Target: the resolvase/invertase-type recombinase catalytic domain-containing protein from Nocardia: MAALRPLMFGYLCDHLVDDPGHWEALIAETAAAEGFDLGEIFHERRLDNGLVPPQFLALIDALRRADAHVVAIPAGHLSGHAVPEMCLVDRLMDGAGTRIHEVRERSLAG

Starting design, an antibody Fv with VH and VL each numbered sequentially from its first residue: VH: QVQLQQSGTELKKPGASVKISCKATGYTITNFYTEWIKQRPGHGLEWIGEILAYNGYTNYNENFKGKATFTANTSSNTVYMQLSSLTSEDSAVYYCARSQKKLGFGYWGQGTLVTVSA VL: DIVMTQSQKFMSTSVGDRVSVTCKASQNVYKALAWYQEKPGQSPKTLIYSATTRQSGVPDRFTGSASGTDFTLTITNVQSEDLAEYFCQQGRSLPDTFGGGTKLEIK

Predicted starting complex, target first:
Amino acid sequence: MAALRPLMFGYLCDHLVDDPGHWEALIAETAAAEGFDLGEIFHERRLDNGLVPPQFLALIDALRRADAHVVAIPAGHLSGHAVPEMCLVDRLMDGAGTRIHEVRERSLAG
Amino acid sequence: QVQLQQSGTELKKPGASVKISCKATGYTITNFYTEWIKQRPGHGLEWIGEILAYNGYTNYNENFKGKATFTANTSSNTVYMQLSSLTSEDSAVYYCARSQKKLGFGYWGQGTLVTVSA
Amino acid sequence: DIVMTQSQKFMSTSVGDRVSVTCKASQNVYKALAWYQEKPGQSPKTLIYSATTRQSGVPDRFTGSASGTDFTLTITNVQSEDLAEYFCQQGRSLPDTFGGGTKLEIK
């Protein structure tokens, strides 16, 4: 039997990067390196006029349904929304103690 | 150099379908959204939708759901748009483009003229 | 859908002049606005994104500015090659929508 591994979800604001597919690959690499199976990566394609981003809400629901506690998020992707970053962070923590794994671009010299 | 090369002019009859190709050079389509835009004289530009080829994720303008379908072939670095059940309203120039951060279609194909006539 | 309005359909100017193309959004789009140039017989080319940021390779005589929901593309020292149609586009909310275009004629 394959060992059951915990799930890591992703949250990616596509409008903040040129190459969202590259960032999907980085999130997948992060999950593998940390010993997680990758769940869904939630894409915030556009900023709607709502207070809380709709894909962020979907992420919260998915974390709760899967009893998952880790989400990979590129640096800066919780900032700049109508809701302050700390409010979004607090909602993740209320979602059963979810840890945020910040994903960063590797050096271009590398 | 980043370039998007589209397939040539199409002449079609009502009820037929057409498949337009958009071949990218200078970058890998897998990592970027490819956008599709319709231009008719007198109607300006309309956003049809987009595909992120890494995972096949798509967004369609509601006005084009059922009309347009996007696919990608990553080994040929080519994105496709199929238009079904053609009518005279589908006669237009169609563009593919690559999305970039903070809005902006940074690179555009040369356009494909589709003419639908009885 | 967010409606983008370019009230000036045609504009005439001369080489060396300063001209401004305007675009109004039906609701707040913040900085999610782009400007495109479509020259005769050519595909559109991005001039400005994020309301004020020039695309790489675009001359500095093209400037984007914003005030609330009013957006302006300003061309200084107009050149004969600036003969084109100019479109604005919002990307705040799907579907992306475009202005109707402004055709710039050079005397």

Every effect on binding described here, like every structure, is computed, and none has been measured.

### VH positions 31, 32 and 101

What happens when the starting design, the first parent, takes three VH edits together: p.Asn31Asp and p.Phe32Tyr in CDR1, and p.Lys101Gly in CDR3?

The candidate is a far poorer predicted binder, so the parent stays. In the parent, Asn31 hydrogen-bonds to the backbone of target Gly21 and His22, Phe32 packs against target Asp18 and Asp19, and Lys101 packs on target Val17 and Asp18. The candidate has no reliable modelled placement, so its new contacts cannot be read. Losing lysine's positive charge beside Asp18 may hurt, but the three edits cannot be separated.

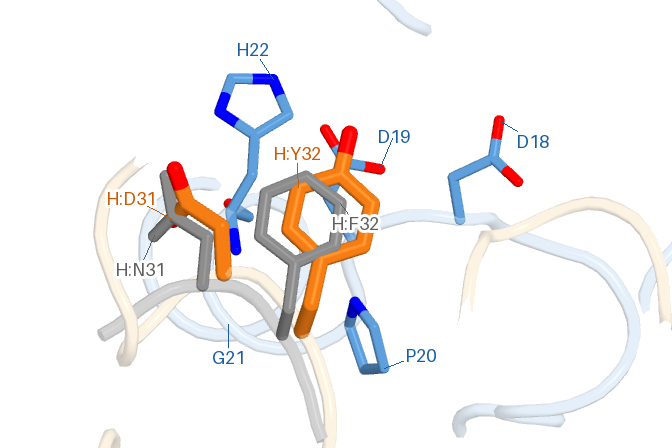
VH p.Asn31Asp and p.Phe32Tyr laid onto the parent's pose, near target Asp18, Asp19, Pro20, Gly21 and His22; old side chains are gray, new ones orange and target residues blue. Dashes in these pictures mark polar contacts in a single prediction; the text counts only contacts that most of the models share.

### VL position 94

VL Leu94 sits in CDR3. What does p.Leu94Ala do to the same parent?

It is predicted to impair binding, by a plain margin, and the parent is kept. Leu94 packs on target Arg46. Alanine is much smaller and probably covers less of that arginine's side chain, though the candidate's own pose is too uncertain to confirm this.

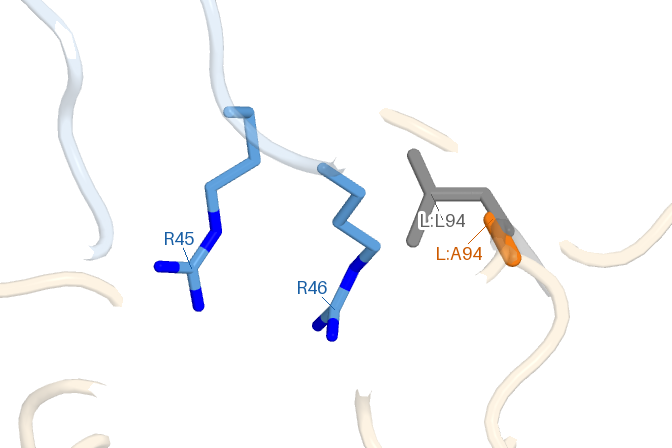
VL p.Leu94Ala, with target Arg45 and Arg46.

### VH positions 32 and 54 with VL position 94

Now three edits are combined on the starting design: VH p.Phe32Trp in CDR1, VH p.Tyr54Phe in CDR2 and VL p.Leu94Glu in CDR3. How does the candidate compare?

Predicted affinity is far lower, and the parent remains. Before the edits, Phe32 packs on target Asp18 and Asp19, Tyr54 on target Gly21, Glu24 and Ala25, and Leu94 on target Arg46. No dependable pose shows what replaces these contacts. Glutamate's charge could in principle suit Arg46, yet the set as a whole fails to gain from it, and no single edit can be blamed.

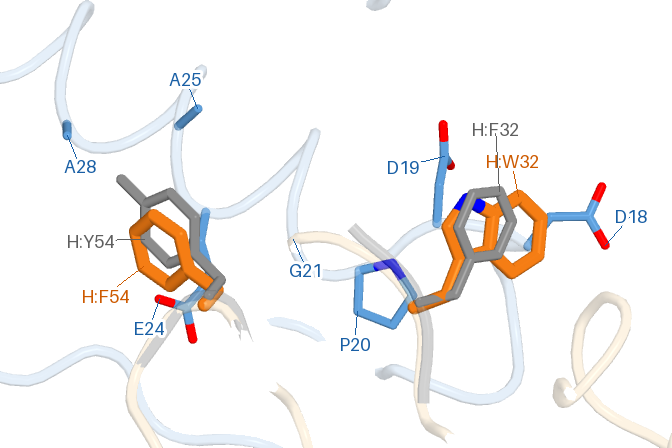
VH p.Tyr54Phe and p.Phe32Trp laid onto the parent's pose, near target Asp18, Asp19, Pro20, Gly21, Glu24, Ala25 and Ala28.

### VH position 33, to isoleucine

VH Tyr33 lies in CDR1. Can a greasy, non-aromatic side chain take its place, as in p.Tyr33Ile?

The candidate is a far poorer predicted binder, and the starting design is still the parent. Tyr33 hydrogen-bonds to target Asp14 and packs on target Asp14, Pro20 and Arg45. Isoleucine has no hydroxyl and no ring, so it cannot make that side-chain hydrogen bond, which probably contributes to the loss. The new pose is too unsure to say more.

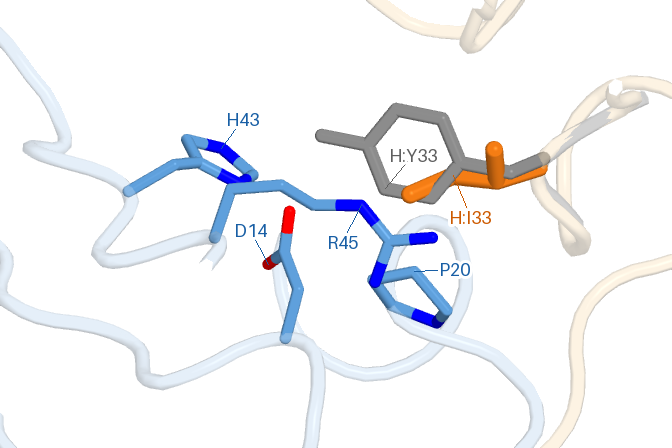
VH p.Tyr33Ile, with target Asp14, Pro20, His43 and Arg45.

### VH position 33, to alanine

What if the same tyrosine is cut back further, with p.Tyr33Ala?

Again there is a large predicted loss, and the parent does not change. The contacts at stake are the same: the hydrogen bond to target Asp14 and the packing on target Asp14, Pro20 and Arg45. Alanine offers neither a polar group nor much surface, a likely reason for the drop, although this candidate also lacks a trustworthy pose.

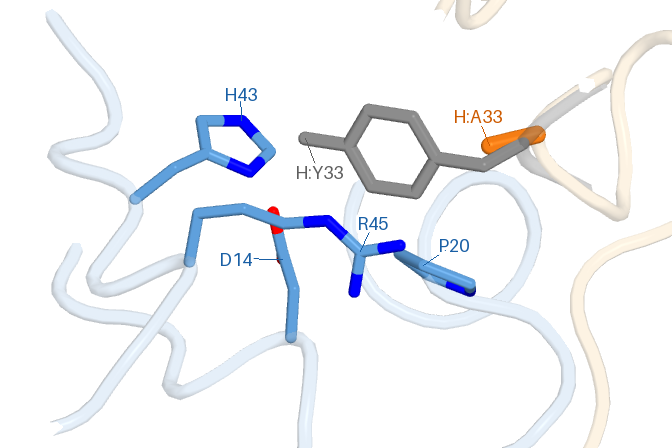
VH p.Tyr33Ala laid onto the parent's pose, near target Asp14, Pro20, His43 and Arg45.

### VH positions 50 and 55 with VL position 91

Two CDR2 edits in VH, p.Glu50Asp and p.Asn55Arg, are joined by VL p.Gly91Thr in CDR3. What is the combined effect on the starting design?

The candidate is predicted to improve binding by a large margin, and it becomes the new parent. Asp50 keeps the salt bridge to target Arg45. Asn55 had hydrogen-bonded to target Glu24; Arg55 packs on Glu24 and target Ile41, and its side chain hydrogen-bonds to the backbone of target Gly39. Thr91 trades a backbone hydrogen bond to target Arg46 for packing on it. Arginine's length and positive charge plausibly suit the acidic Glu24 region, but the gain belongs to the set.

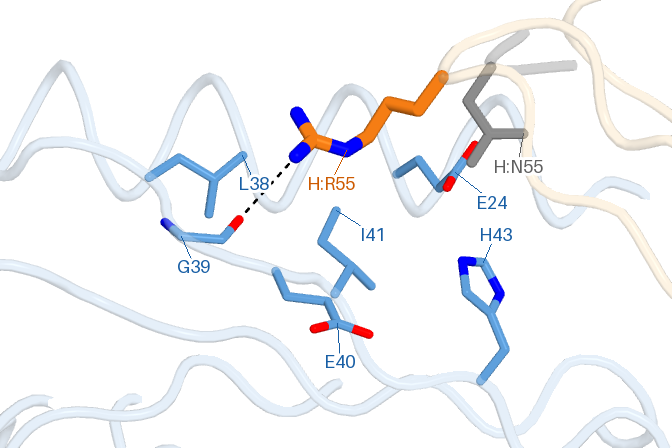
VH p.Asn55Arg, with target Glu24, Leu38, Gly39, Glu40, Ile41 and His43.

### VH position 52

In the new parent, does CDR2 residue VH Leu52 tolerate another hydrophobic side chain, p.Leu52Met?

This candidate is a poorer predicted binder, so the parent holds. Leu52 packs on target Pro20, Gly21 and Glu24; Met52 keeps the first two but not Glu24. Nearby, Arg55 loses its hydrogen bond to the backbone of target Gly39, while Tyr57 gains packing on Glu24. Methionine is similarly greasy, so its different shape, rather than its polarity, is the likelier cause.

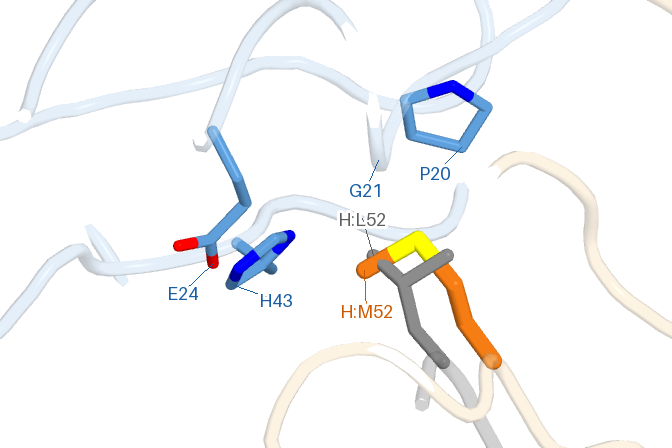
VH p.Leu52Met, with target Pro20, Gly21, Glu24 and His43.

### VH position 54

VH p.Tyr54Phe, seen earlier only in company, is now made alone in CDR2 of the parent. What does removing the hydroxyl do?

Predicted affinity is higher, a plain gain, and the candidate becomes the parent. Phe54 still packs on target Glu24 and Ala25, as Tyr54 did, and Arg55 adds packing on target Leu38. Tyr54's hydroxyl makes no hydrogen bond to the target in the model, so burying an unpaired polar group may have carried a cost that phenylalanine avoids.

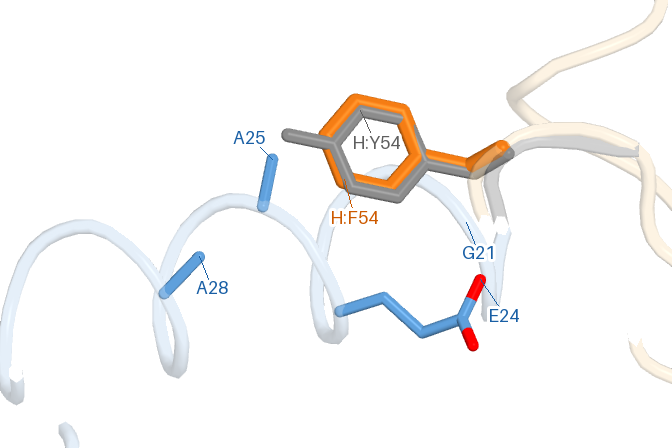
VH p.Tyr54Phe, with target Gly21, Glu24, Ala25 and Ala28.

### VH positions 50 and 57 with VL position 92

How does the updated parent respond to VH p.Asp50Phe and p.Tyr57Met in CDR2, together with VL p.Arg92Thr in CDR3?

The predicted loss is large, and the parent stands. Asp50 forms a salt bridge with target Arg45, and phenylalanine has no charge to replace it. Tyr57 packs on target His43. Arg92 packs on target Leu47 and hydrogen-bonds to target Asp48 and Asn49; threonine is shorter and uncharged. Any of these changes could matter, but with no firm pose they cannot be ranked.

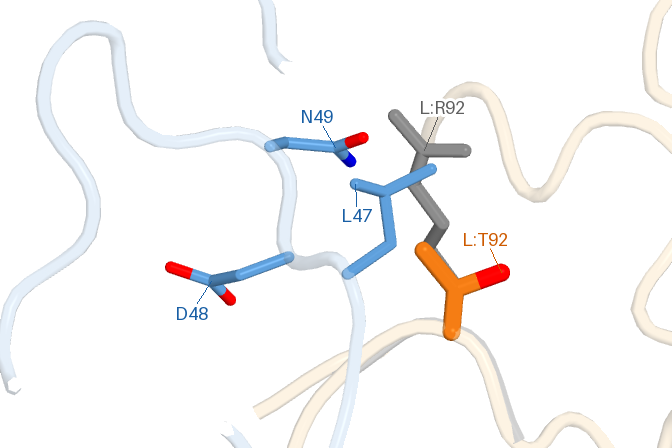
VL p.Arg92Thr laid onto the parent's pose, near target Leu47, Asp48 and Asn49.

### VH position 33, to tryptophan

If smaller side chains are one test of VH position 33, a larger aromatic is another. What does p.Tyr33Trp do?

It is predicted to impair binding severely, and the parent is retained. Trp33 keeps the hydrogen bond to target Asp14 and the packing on target Asp14, Pro20 and Arg45, and even adds target His43. Elsewhere, however, Lys101 and Lys102 lose backbone hydrogen bonds to target Asp18, and Arg55 loses packing on target Ile41. The bulkier ring system may be displacing its neighbours.

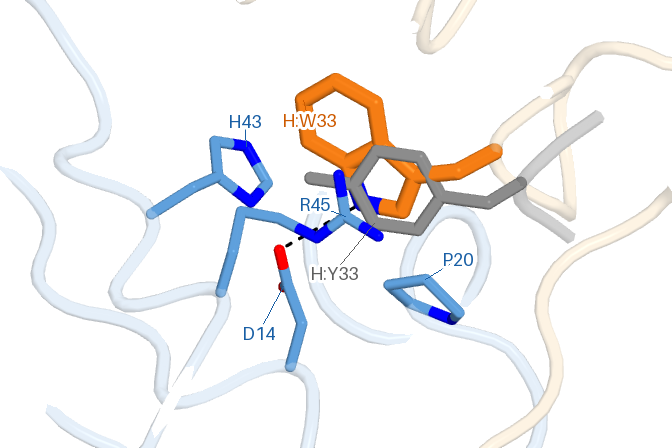
VH p.Tyr33Trp, with target Asp14, Pro20, His43 and Arg45.

### VL position 30

VL Tyr30 is in CDR1, at the margin of the interface. What follows from p.Tyr30His?

Predicted binding is essentially unchanged, and the parent is not replaced. Both tyrosine and histidine make only slight contact with target Asn49, so the side chain probably has little to gain or lose here.

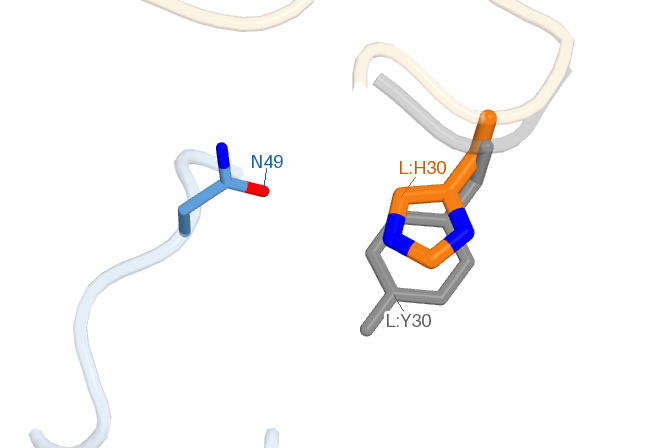
VL p.Tyr30His, with target Asn49.

### VH positions 32, 55 and 99

Three VH edits come together: p.Phe32Tyr in CDR1, p.Arg55Glu in CDR2 and p.Ser99Gln in CDR3. Where does this leave the candidate?

Far behind the parent, which stays in place, in predicted affinity. Tyr32 still packs on target Asp18 and Asp19, and Gln99 still hydrogen-bonds to target Arg45. Glu55, by contrast, loses arginine's packing and its hydrogen bond to target Gly39, and sits near target Glu24. Repulsion between like charges is a reasonable suspect, though the edits were not tested apart.

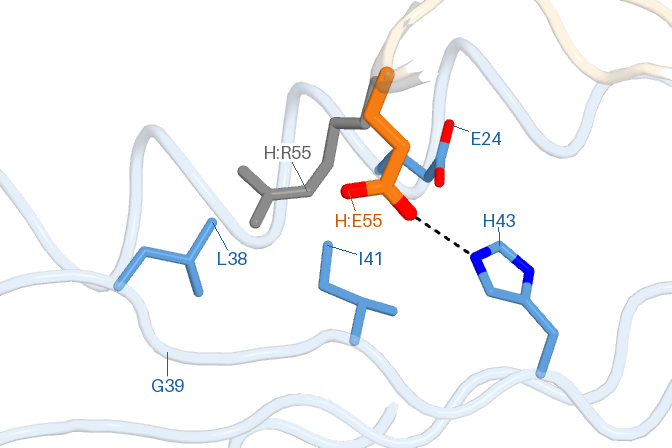
VH p.Arg55Glu, with target Glu24, Leu38, Gly39, Ile41 and His43.

### VH position 101

VH p.Lys101Gly, first met in a group, is now tried alone in CDR3. Does the parent need this lysine?

The candidate is a much poorer predicted binder, so the parent keeps its lysine. Lys101 packs on target Leu16, Val17 and Asp18, and its backbone hydrogen-bonds to Asp18. Gly101 retains only faint contact with that area, and Arg55 also loses its hydrogen bond to target Gly39. Glycine supplies neither the bulk nor the positive charge that fits beside Asp18, which probably explains much of the loss.

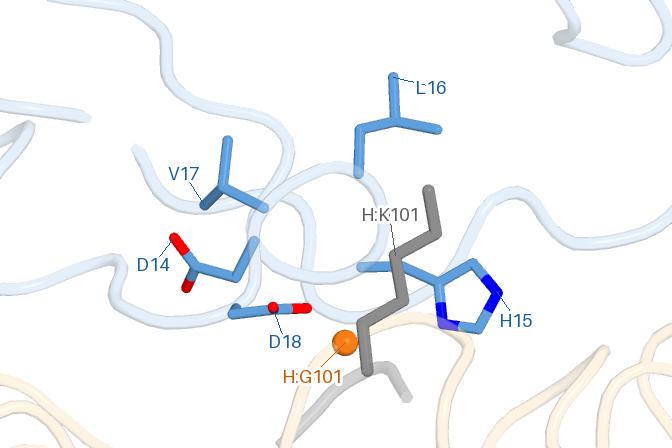
VH p.Lys101Gly, with target Asp14, His15, Leu16, Val17 and Asp18.

### VH position 33 with VL positions 30 and 94

What becomes of the parent with VH p.Tyr33Ala in CDR1, VL p.Tyr30Thr in CDR1 and VL p.Leu94Phe in CDR3?

Binding is predicted to be far weaker, and the parent is unchanged. Tyr33's hydrogen bond to target Asp14 is again at risk, since alanine cannot make it. Tyr30 contributes little, while Leu94 packs on target Arg45 and Arg46. The model gives no secure pose, so the share owed to each edit stays open.

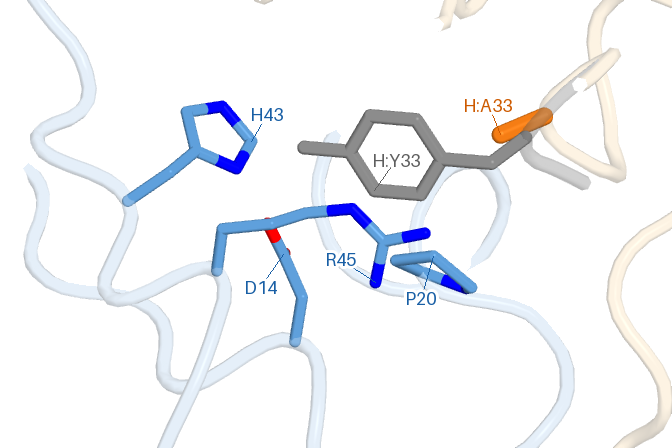
VH p.Tyr33Ala laid onto the parent's pose, near target Asp14, Pro20, His43 and Arg45.

### VH positions 31 and 54 with VL position 91

How does the parent fare with VH p.Asn31Asp in CDR1, VH p.Phe54Leu in CDR2 and VL p.Thr91Tyr in CDR3?

It is predicted to bind better than this candidate, by a plain margin, and remains the parent. Asp31 keeps the backbone hydrogen bond to target Gly21. Leu54 still packs on target Ala25 but no longer on Glu24, perhaps because it lacks the flat breadth of an aromatic ring. Tyr91 keeps its packing on target Arg46 and adds a backbone hydrogen bond. The loss cannot be pinned to one edit.

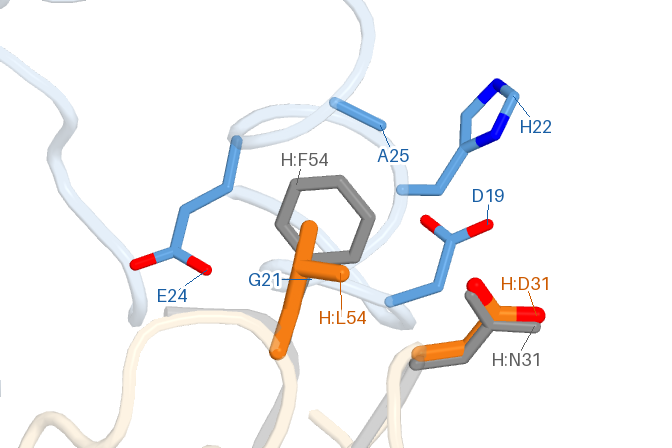
VH p.Asn31Asp and p.Phe54Leu, with target Asp19, Gly21, His22, Glu24 and Ala25.

### VH positions 54 and 57 with VL position 93

Next come VH p.Phe54His and p.Tyr57Pro in CDR2, with VL p.Ser93Trp in CDR3. What is the result?

The candidate falls far below the parent in predicted affinity, and the parent is kept. His54 holds no lasting contact with the target, whereas Phe54 packs on target Glu24 and Ala25. Pro57 still packs on target His43. Trp93 gives up serine's hydrogen bond to target Asp48 for packing on target Leu47, Asp48 and Asn49. Histidine's greater polarity may suit position 54 poorly, but the edits remain entangled.

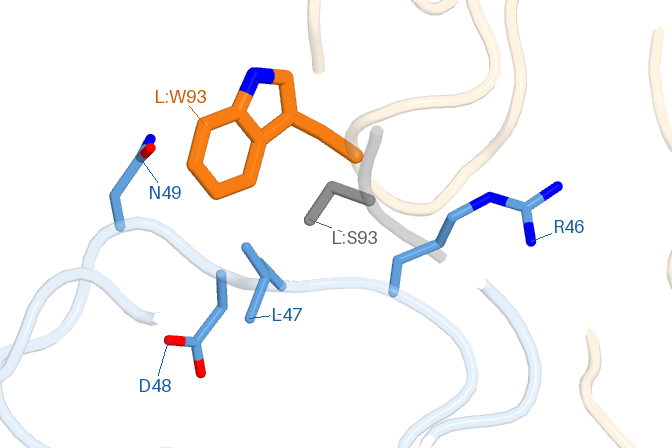
VL p.Ser93Trp, with target Arg46, Leu47, Asp48 and Asn49.

### VL position 93

Would a positive charge at VL position 93 in CDR3, through p.Ser93Arg, serve the parent better than serine?

No: it is a poorer predicted binder, by a plain margin, and the parent stays. Arg93 replaces serine's hydrogen bond to target Asp48 with a salt bridge, and Thr91 gains a backbone hydrogen bond to target Arg46. Against that, Arg92 loses its backbone hydrogen bond to Asp48. The larger side chain may disturb its neighbour, but the contacts do not fully explain the result.

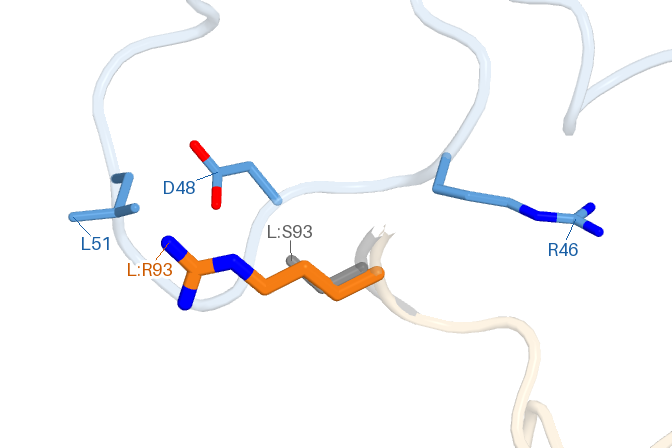
VL p.Ser93Arg, with target Arg46, Asp48 and Leu51.

### The best design and what the target wants

The best predicted design is the last parent, which carries VH p.Glu50Asp, p.Tyr54Phe and p.Asn55Arg, and VL p.Gly91Thr: VH: QVQLQQSGTELKKPGASVKISCKATGYTITNFYTEWIKQRPGHGLEWIGDILAFRGYTNYNENFKGKATFTANTSSNTVYMQLSSLTSEDSAVYYCARSQKKLGFGYWGQGTLVTVSA VL: DIVMTQSQKFMSTSVGDRVSVTCKASQNVYKALAWYQEKPGQSPKTLIYSATTRQSGVPDRFTGSASGTDFTLTITNVQSEDLAEYFCQQTRSLPDTFGGGTKLEIK

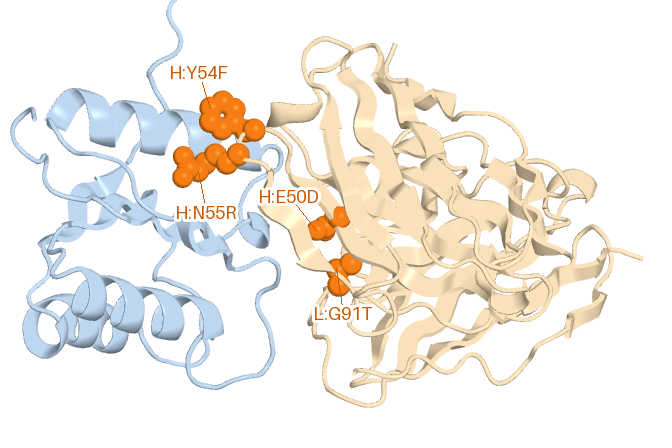
The whole final complex, with the target pale blue, the binder pale orange and the side chains that differ from the start shown as orange spheres.

The predictions favor a binder that meets this target's charges with opposite ones and fills the space between with well-fitted hydrophobic and aromatic side chains.

In VH, position 33 wants tyrosine: isoleucine, alanine and tryptophan each cost a great deal alone, so both the hydroxyl and the size seem to matter. Position 101 wants lysine beside target Asp18, not glycine. Position 54 favors phenylalanine over tyrosine; leucine and histidine appear only in losing sets. Position 52 prefers leucine to methionine. Arginine at 55 arrives within a winning set, and glutamate there sits in a losing one, so avoiding negative charge near target Glu24 is sensible but not proven. An acidic residue at 50 pairs with target Arg45, and aspartate serves in the best design.

In VL, position 94 favors leucine over alanine, and 93 favors small serine over arginine. Arg92 makes several contacts with target Leu47, Asp48 and Asn49 and is best kept, though its replacement was tried only in company. Position 30 tolerates histidine and offers little leverage.

Above all, the predictions caution against judging an edit by its own contacts alone: tryptophan at VH 33 and arginine at VL 93 both make good local contacts, yet both lose ground.